Mutations in a minibinder designed against a SnoaL-like polyketide cyclase

The target was a SnoaL-like polyketide cyclase.

Target sequence: MKTTIKMILSGILALSTTVAFSQGSLNPSKKTNPVVTRLETKNTEFVKKFIDQVINGGKVNLIDKFWNPDMIWRGGSLGEINGIANYKAFAKANIGGAFTDMHLEVKDILAKGDKVMVNFTNSGKNTGEFMGRKATGINAKWNGMGMYRLKDGKITEATFSEDILDLLMQLGIFKL

Starting binder sequence: SKSFDDLSDEEFMKLKYEFYTQKLRDAAKKKGKSEEEFKRYMEEFIQILKDNGVKDEELAAYYEAFEAASS

Here is the predicted structure of the unmutated complex.
């Protein structure tokens, strides 16, 4: 049970790292469909561009160029956002105004079919209310993974797994 | 082990809850906390999420992961 959990999460991180290396040079064995491979490359670059321009660059007005209007953003403990207008408001606010100087560092990125998986580190300064607690002024850095789905050249949904427990501990909101 | 293209969104989220629950359990053990104290920490963490609008499905997933970590 515990070994399986650790192996699967380690496998997700290792899969992201391994597949990135394998796609570059070390994956000789299976014949790939050239149309699928071209789509995967295009989707990877599209998600990278979204992260660069909108998430890190603050160009919220470009969200319409990247997302389907009926999009779903599934943040787990950070909530769920339905529809592009709501997502724009969310993106402007930086987690409800809780953080400033936010930056998403891409550690690994992998496309398979219509999916793009991103292994990342988020960082930001806690300058507003978060999880019912006043700002701490603490610079936090926490790991996460996102799974984007694309159709017809636009992102239709994304699901995120971020280490909220670690974040709460860094901010002193949760203590052992 | 499961490949990336076989992993559903639900499975992806479930593994997250199990991993973070085990991470909390390990941290509590390292600090010399009892099993009963671990249970209280887990309940406190989940209550923080609940008080801040986290959906019942996610809270239930944490409770399920807590039970698995207690075995």
């Amino acid at each position: 049970m515990k070994t399986t959990i650790k192996m699967i999460l380690s496998g997700i991180l290792a899969l992201s790292t391994t597949v990135a290396f394998s796609q570059g040079s070390l994956n000789p064995s299976k014949k790939t469909n050239p149309v699928v491979t071209r789509l995967e490359t295009k989707n990877t670059e599209f998600v990278k561009k979204f992260i660069d321009q909108v998430i890190n660059g603050g160009k919220v007005n470009l969200i319409d160029k990247f997302w389907n209007p009926d999009m779903i953003w599934r943040g787990g403990s950070l909530g769920e956002i339905n529809g592009i207008a709501n997502y724009k408001a969310f993106a402007k606010a930086n987690i409800g105004g809780a953080f400033t100087d936010m930056h998403l560092e891409v550690k690994d990125i992998l496309a398979k079919g219509d999916k793009v998986m991103v292994n990342f580190t988020n960082s930001g300064k806690n300058t507003g209310e978060f999880m019912g607690r006043k700002a701490t002024g603490i610079n936090a850095k926490w790991n996460g993974m996102g799974m984007y789905r694309l159709k017809d050249g636009k992102i239709t949904e994304a699901t995120f797994s971020e280490d909220i427990l670690d974040l709460l501990m860094q901010l002193g909101i949760f203590k052992l | 082990s499961k490949s990336f293209d076989d992993l559903s969104d639900e499975e992806f989220m479930k593994l997250k809850y199990e991993f973070y629950t085990q991470k909390l359990r390990d941290a509590a053990k390292k600090k010399g906390k009892s099993e009963e104290e671990f249970k209280r920490y887990m309940e406190e963490f989940i209550q923080i999420l609940k008080d801040n609008g986290v959906k019942d499905e996610e809270l239930a997933a944490y409770y399920e992961a807590f039970e698995a970590a207690s075995s």

All structures and effects on binding described here were computational predictions, and none was measured.

1. With the starting binder as the template, the first trial changed phenylalanine 12 to proline and lysine 31 to asparagine. In the binder's first helix, Phe12 had rested on target Met117, Met145, Met147 and Ser161, and Lys31 on target Leu176. The mutations were predicted to destabilize the complex and were dropped. The variant could not be placed reliably, but proline probably both removed hydrophobic contact and disturbed the helix.

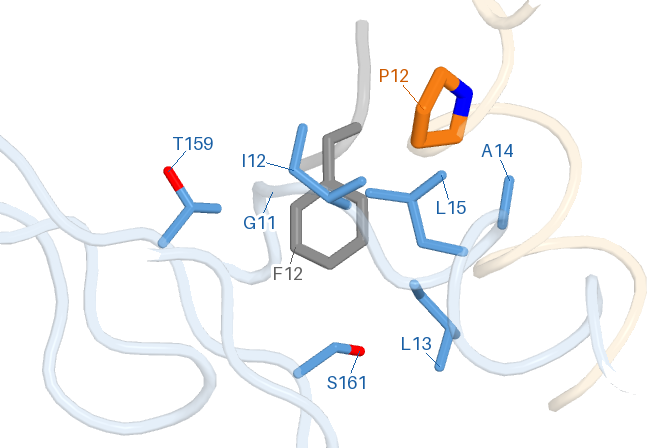
Phenylalanine 12 to proline near target Thr159 and Ser161, with the old side chain gray, the new one orange and target residues blue. These views use one predicted model apiece and draw its polar contacts as dashes; the description keeps to bonds found in a majority of the models.

2. Phenylalanine 19, which touched target Leu9, was changed to threonine, and glutamine 22, without a steady partner, to aspartate. Predicted binding was essentially unchanged, and the template stayed. Thr19 met target Ser10 and Leu13, while Asp22 formed a salt bridge with target Lys6. These contacts may simply have offset the loss of the ring.

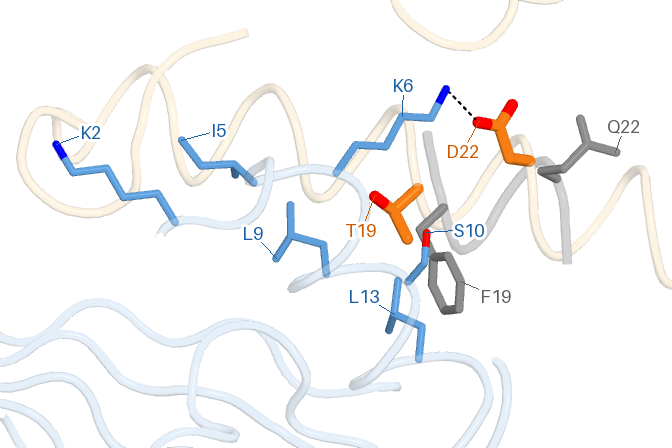
Phenylalanine 19 to threonine and glutamine 22 to aspartate, with target Lys6, Leu9, Ser10 and Leu13.

3. This trial changed leucine 49 to tyrosine and lysine 55 to isoleucine. Leu49, in the second helix, had lain against target Met131, and Lys55, in the following loop, had grazed target Glu80. The variant underperformed in silico and was set aside. Its position on the target was too uncertain for contacts to explain the result.

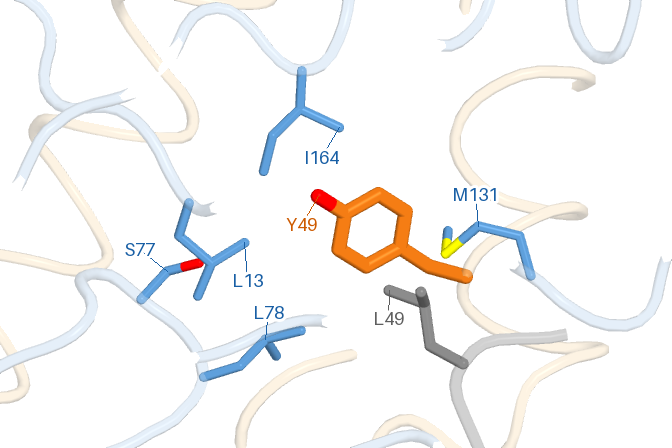
Leucine 49 to tyrosine, with target Ser77, Met131 and Ile164.

4. Toward the end of the first helix, arginine 25 was changed to histidine and alanine 28 to proline. Arg25 had no lasting partner, and Ala28 only brushed target Leu176. The prediction hardly moved, so neither was kept. Neither new residue engaged the target, and the binder shifted, separating its Leu24 from target Leu176 and its Ile48 from target Ile173. Both mutated sites appeared peripheral.

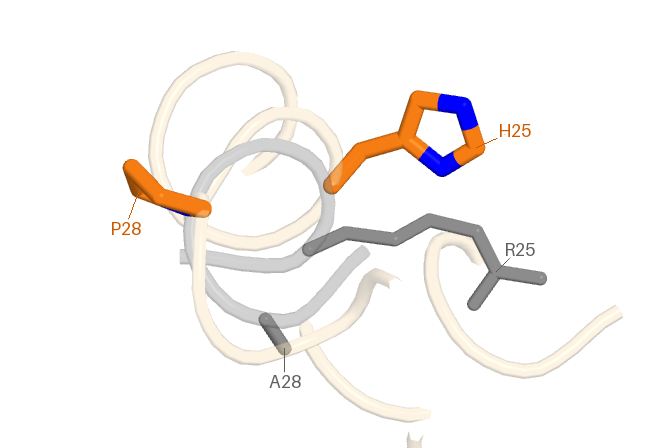
Alanine 28 to proline and arginine 25 to histidine, with the old binder laid onto the new pose and no target residue near enough to draw.

5. Phenylalanine 4 was changed to histidine and leucine 24 to isoleucine. From the binder's opening loop, Phe4 had contacted target Lys112, Lys115 and Met117, while Leu24 had met target Leu165, Phe174 and Leu176. The result was a predicted loss, and the template stood. No dependable arrangement emerged. The more polar ring or the differently branched helix residue could each have spoiled a hydrophobic fit.

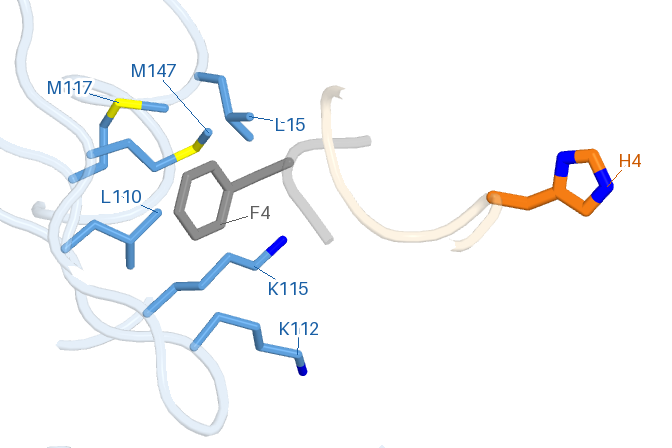
Phenylalanine 4 to histidine, with the variant laid onto the earlier pose beside target Lys112, Lys115 and Met117.

6. The next mutations were phenylalanine 19 to histidine and tyrosine 41 to lysine. Phe19 had touched target Leu9, and Tyr41, in the second helix, target Phe174 and Leu176. Together they were predicted to stabilize the complex greatly, and the variant became the template. Both new residues kept those partners. Lys41 added a hydrogen bond to the backbone of target Lys175, and binder Tyr20 gained one to the backbone of target Ser161. These bonds may have contributed, although neither mutation could be credited alone.

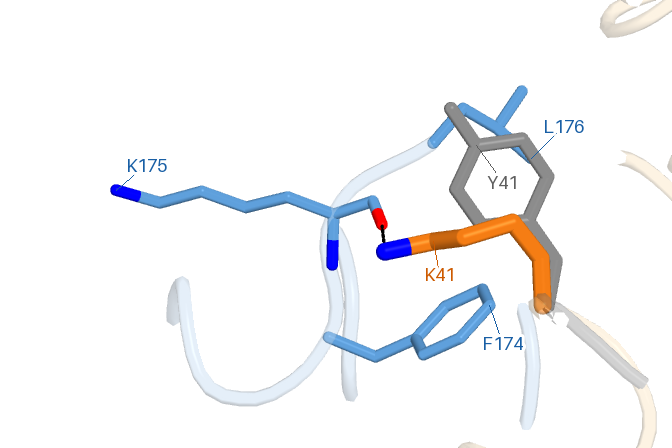
Tyrosine 41 to lysine, with target Phe174, Lys175 and Leu176.

7. Lysine 16 was changed to glutamate and tyrosine 20 to asparagine. Both had contacted target Ser161, with Tyr20 also bonding to its backbone and reaching target Glu162 and Asp163. This was a predicted gain, and both mutations entered the template. The binder shifted, and Glu16 hydrogen-bonded to target Ser77, to the backbone of target Glu162 and, through its own backbone, to target Ser161. Asn20 lay against target Leu165, while binder Asp9 and Met13 reached target Arg74. The new polar network plausibly anchored the first helix.

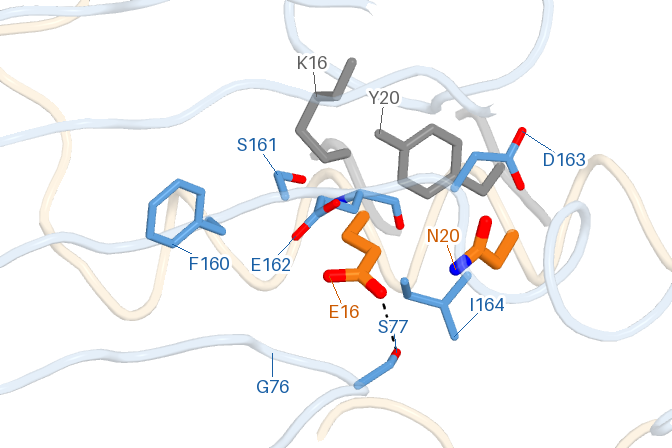
Lysine 16 to glutamate and tyrosine 20 to asparagine, with target Ser77, Ser161, Glu162 and Asp163.

8. In the opening loop, lysine 2 was changed to glutamine and leucine 7 to isoleucine. Lys2 had no regular contact, whereas the backbone of Leu7 hydrogen-bonded to target Lys115. The variant matched the template in silico and did not replace it. Gln2 stayed unengaged, and Ile7 kept the bond while touching target Met147, as might be expected of a conservative exchange.

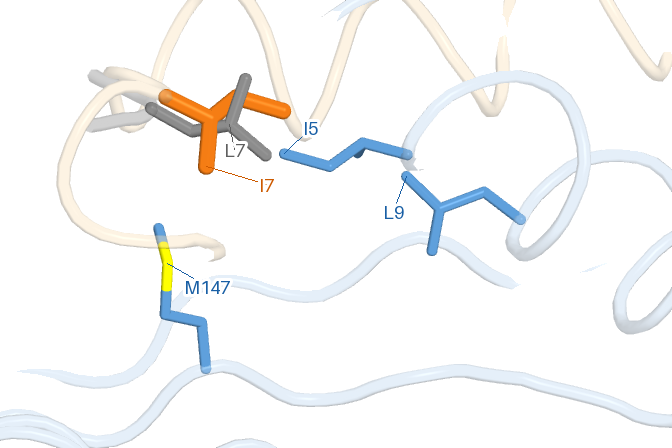
Leucine 7 to isoleucine, with target Ile5, Leu9 and Met147.

9. Leucine 7, with its backbone bond to target Lys115, was changed to glutamine, and lysine 31, lying against target Leu176, to glutamate. The pair was expected to hurt binding and was not retained. Gln7 lost the bond, and Glu31 scarcely reached Leu176. Binder Asp5 gained salt bridges to target Lys115 and Arg149, but these apparently did not compensate for the lost contacts, which included that of binder Phe4 with target Leu110.

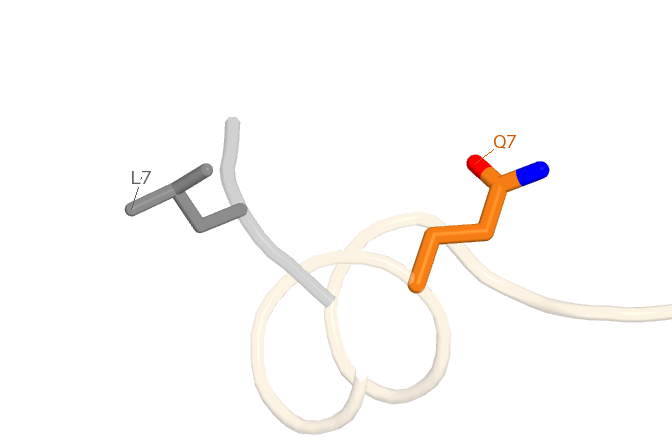
Leucine 7 to glutamine, with the old binder laid onto the new pose and no target residue within drawing range.

10. This trial changed aspartate 9 to histidine and glutamate 16 to asparagine. Asp9 had formed a salt bridge with target Arg74 and a hydrogen bond with target Thr159, and Glu16 had linked target Ser77, Ser161 and Glu162. A large predicted loss left the template in place. His9 kept the hydrogen bond but not the salt bridge, and Asn16 held only Ser161. Removing both carboxylates probably undid much of the helix's polar anchoring.

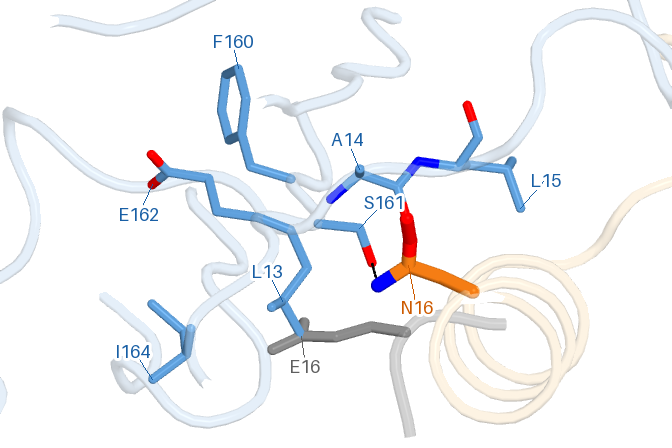
Glutamate 16 to asparagine, with target Phe160, Ser161 and Glu162.

11. Leucine 7 was changed to tryptophan and histidine 19 to valine. Leu7 supplied the backbone bond to target Lys115, while His19 by now lay along target Ile12, Leu13 and Ala14, bonding to the Ile12 backbone. The variant underperformed in silico and was discarded. Trp7 preserved its bond, but Val19, short and nonpolar, found no steady partner. This suggested position 19 as the cause, without excluding the bulk of tryptophan.

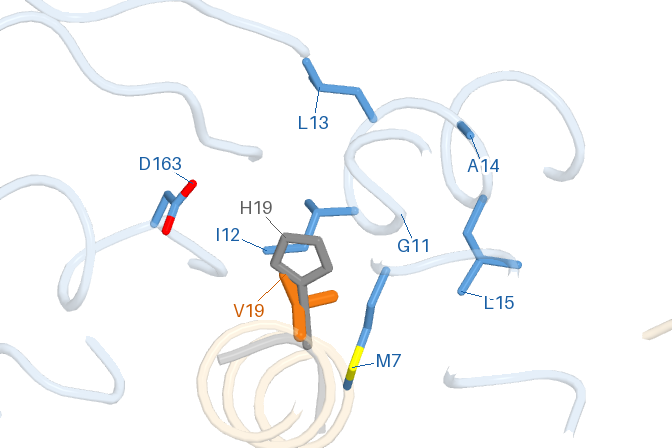
Histidine 19 to valine, with target Ile12, Leu13 and Ala14.

12. The mutations here were phenylalanine 4 to aspartate and leucine 49 to tyrosine. Phe4 had sat among target Leu110, Lys112, Lys115 and Met117, and Leu49 against target Ser77. They were predicted to destabilize the complex severely, and neither was kept. Asp4 made no lasting contact despite the lysines, whereas Tyr49 hydrogen-bonded to Ser77 and reached target Met131 and Ile164. Loss of the Phe4 ring seemed the likelier cause, although Tyr49 had also featured in an earlier predicted loss.

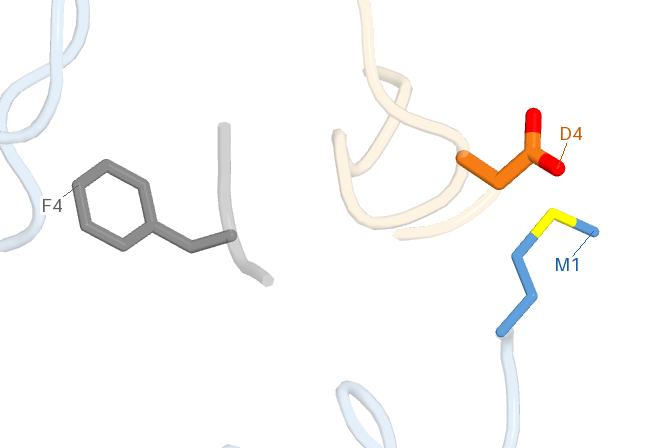
Phenylalanine 4 to aspartate, with the old binder laid onto the new pose and target Met1 drawn.

13. Leucine 15, which skimmed target Ser161, and leucine 49, against target Ser77, were each changed to phenylalanine. No appreciable effect was predicted, and the template remained. Phe15 met target Leu9 and Phe21, and Phe49 added target Met131, Ile164 and Leu168. There was evidently room for both rings, but the contacts did not explain why the extra packing brought no advantage.

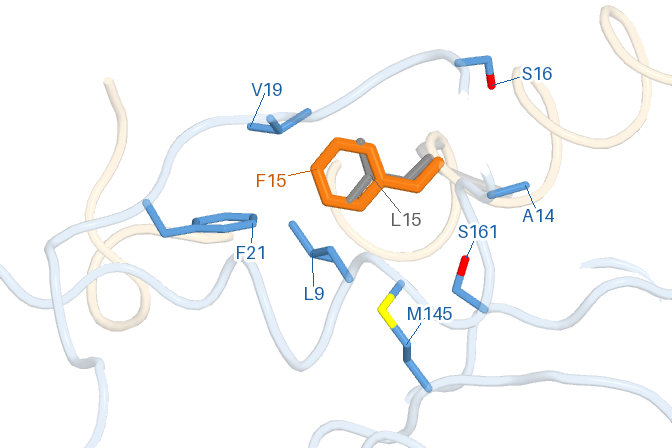
Leucine 15 to phenylalanine, with target Leu9, Phe21 and Ser161.

14. Asparagine 20, adjoining target Leu165, was changed to methionine, and valine 54, a loop residue loosely touching target Gly76, Ser77 and Gly79, to threonine. The outcome was a predicted loss, so both were left behind. Met20 added target Ile164, and Thr54 bonded to the Ser77 backbone. However, binder Glu16 lost its hold on target Glu162, which may have outweighed these additions.

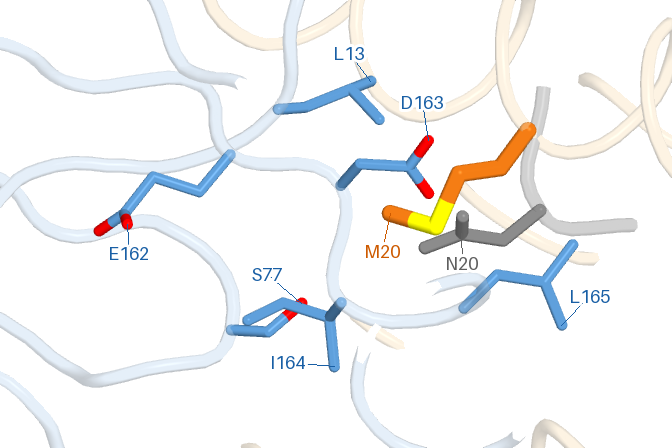
Asparagine 20 to methionine, with target Glu162, Ile164 and Leu165.

15. Methionine 13 was changed to phenylalanine and glutamate 16 to aspartate. Met13 had covered target Arg74, Gly76 and Thr159, while Glu16 bridged target Ser77, Ser161 and Glu162. The pair was expected to hurt binding badly and was rejected. Phe13 kept the same neighbors, but Asp16 retained only Ser161, and binder Asp9 lost its bond to Thr159. Since aspartate preserved the charge yet shed the same partners as asparagine had, side-chain length probably mattered at position 16.

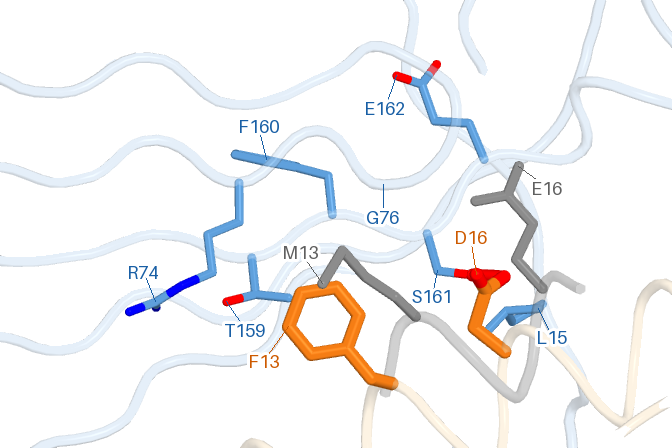
Glutamate 16 to aspartate and methionine 13 to phenylalanine, with target Arg74, Thr159, Ser161 and Glu162.

16. This trial changed phenylalanine 12 to lysine and lysine 31 to valine. Phe12 had spread across target Met117, Met145 to Met147 and Thr159 to Ser161, and Lys31 had touched target Leu176. The variant fell far below the template in silico and was dropped. The binder shifted, Lys12 lay near the like charge of target Lys115, and Val31 lost contact. A charged side chain was probably a poor substitute for a ring on this methionine-rich surface.

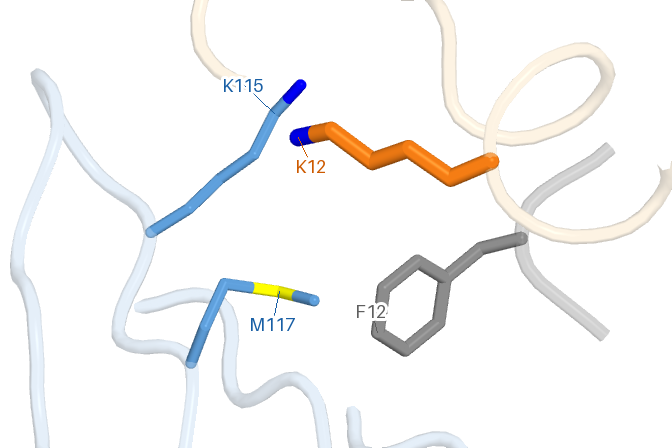
Phenylalanine 12 to lysine, with the old binder laid onto the new pose beside target Lys115 and Met117.

17. Alanine 27, at the fringe of target Leu176, was changed to leucine, and lysine 41 to tyrosine, the starting residue. Lys41 had contacted target Phe174, Leu176 and the Lys175 backbone. Predicted binding stayed level, and the template was retained. Leu27 met target Met169 and Leu176, while Tyr41 touched only Leu176. Either the leucine compensated or Lys41 mattered less than its hydrogen bond suggested.

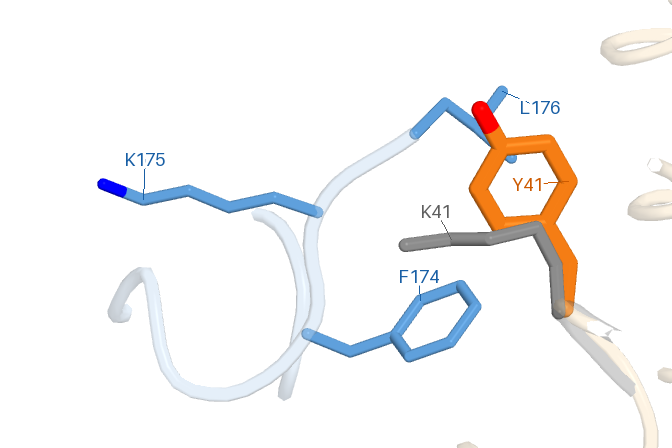
Lysine 41 to tyrosine, with target Phe174, Lys175 and Leu176.

18. Two loop residues were changed, aspartate 5 to phenylalanine and lysine 33 to tyrosine. Asp5 had touched target Lys112 and bonded through its backbone to target Lys115, and Lys33 had rested on target Leu176. The variant outperformed the template in silico and replaced it. In a shifted pose, Phe5 kept those contacts and added target Leu110, Ala111, Met117 and Met147, while binder Phe4 moved toward target Met145. Tyr33 stayed against Leu176 and hydrogen-bonded to its backbone. Fuller hydrophobic coverage, the new bond or both could have accounted for the gain.

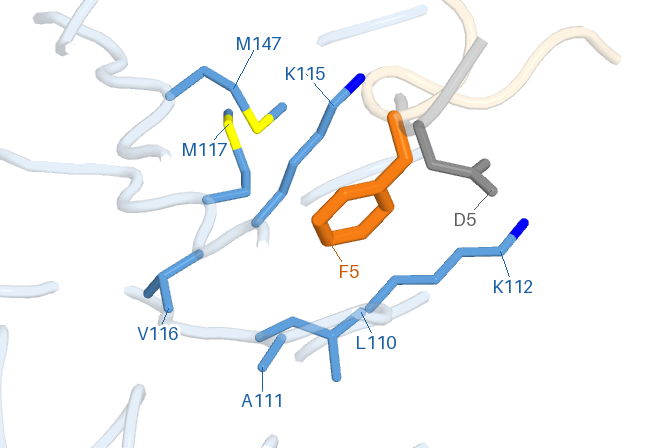
Aspartate 5 to phenylalanine, with target Leu110, Lys112, Lys115, Met117 and Met147.

This last variant was the best design overall, carrying Phe5, Glu16, His19, Asn20, Tyr33 and Lys41 from trials 6, 7 and 18. Its interface was modelled with confidence, and it was predicted to bind far better than the starting binder.

Final binder sequence: SKSFFDLSDEEFMKLEYEHNTQKLRDAAKKKGYSEEEFKRKMEEFIQILKDNGVKDEELAAYYEAFEAASS

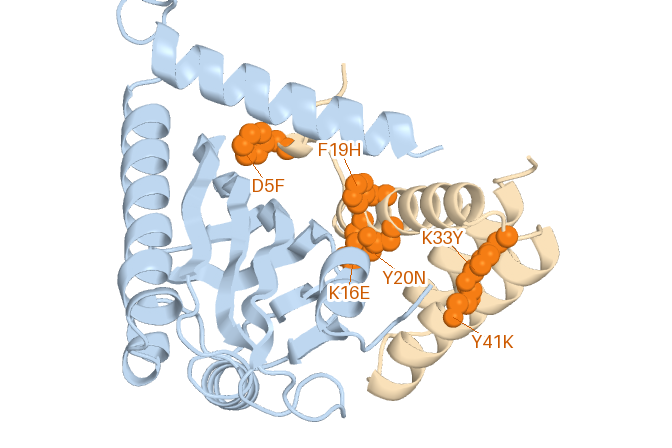
The final complex, with the target pale blue, the binder pale orange and side chains differing from the start as orange spheres.

Because mutations came in pairs, preferences at single positions remained inferences. The predictions favored aromatic rings at binder positions 4, 5 and 12, covering the hydrophobic surface of target Leu110, Met117, Met145 and Met147. Beside it they favored a polar anchor, with Asp9 paired to target Arg74 and Glu16 long enough to span target Ser77 and Glu162. His19 and Asn20 accompanied gains, finally lying against target Asp163 and Leu165, respectively. At the other end, binder Leu24, Phe45 and Ile48 gave nonpolar contact around target Phe174, while Lys41 and Tyr33 bonded to the target's terminal backbone, although Lys41 appeared replaceable.

The predictions argued against polar or charged residues at positions 4 and 12, proline at 12, a shorter side chain at 16 and, more tentatively, replacing Asp9 or Lys31. Extra bulk at positions 15, 27 and 49 brought no predicted benefit, so new contacts were most promising where they left the aromatic and polar anchors intact.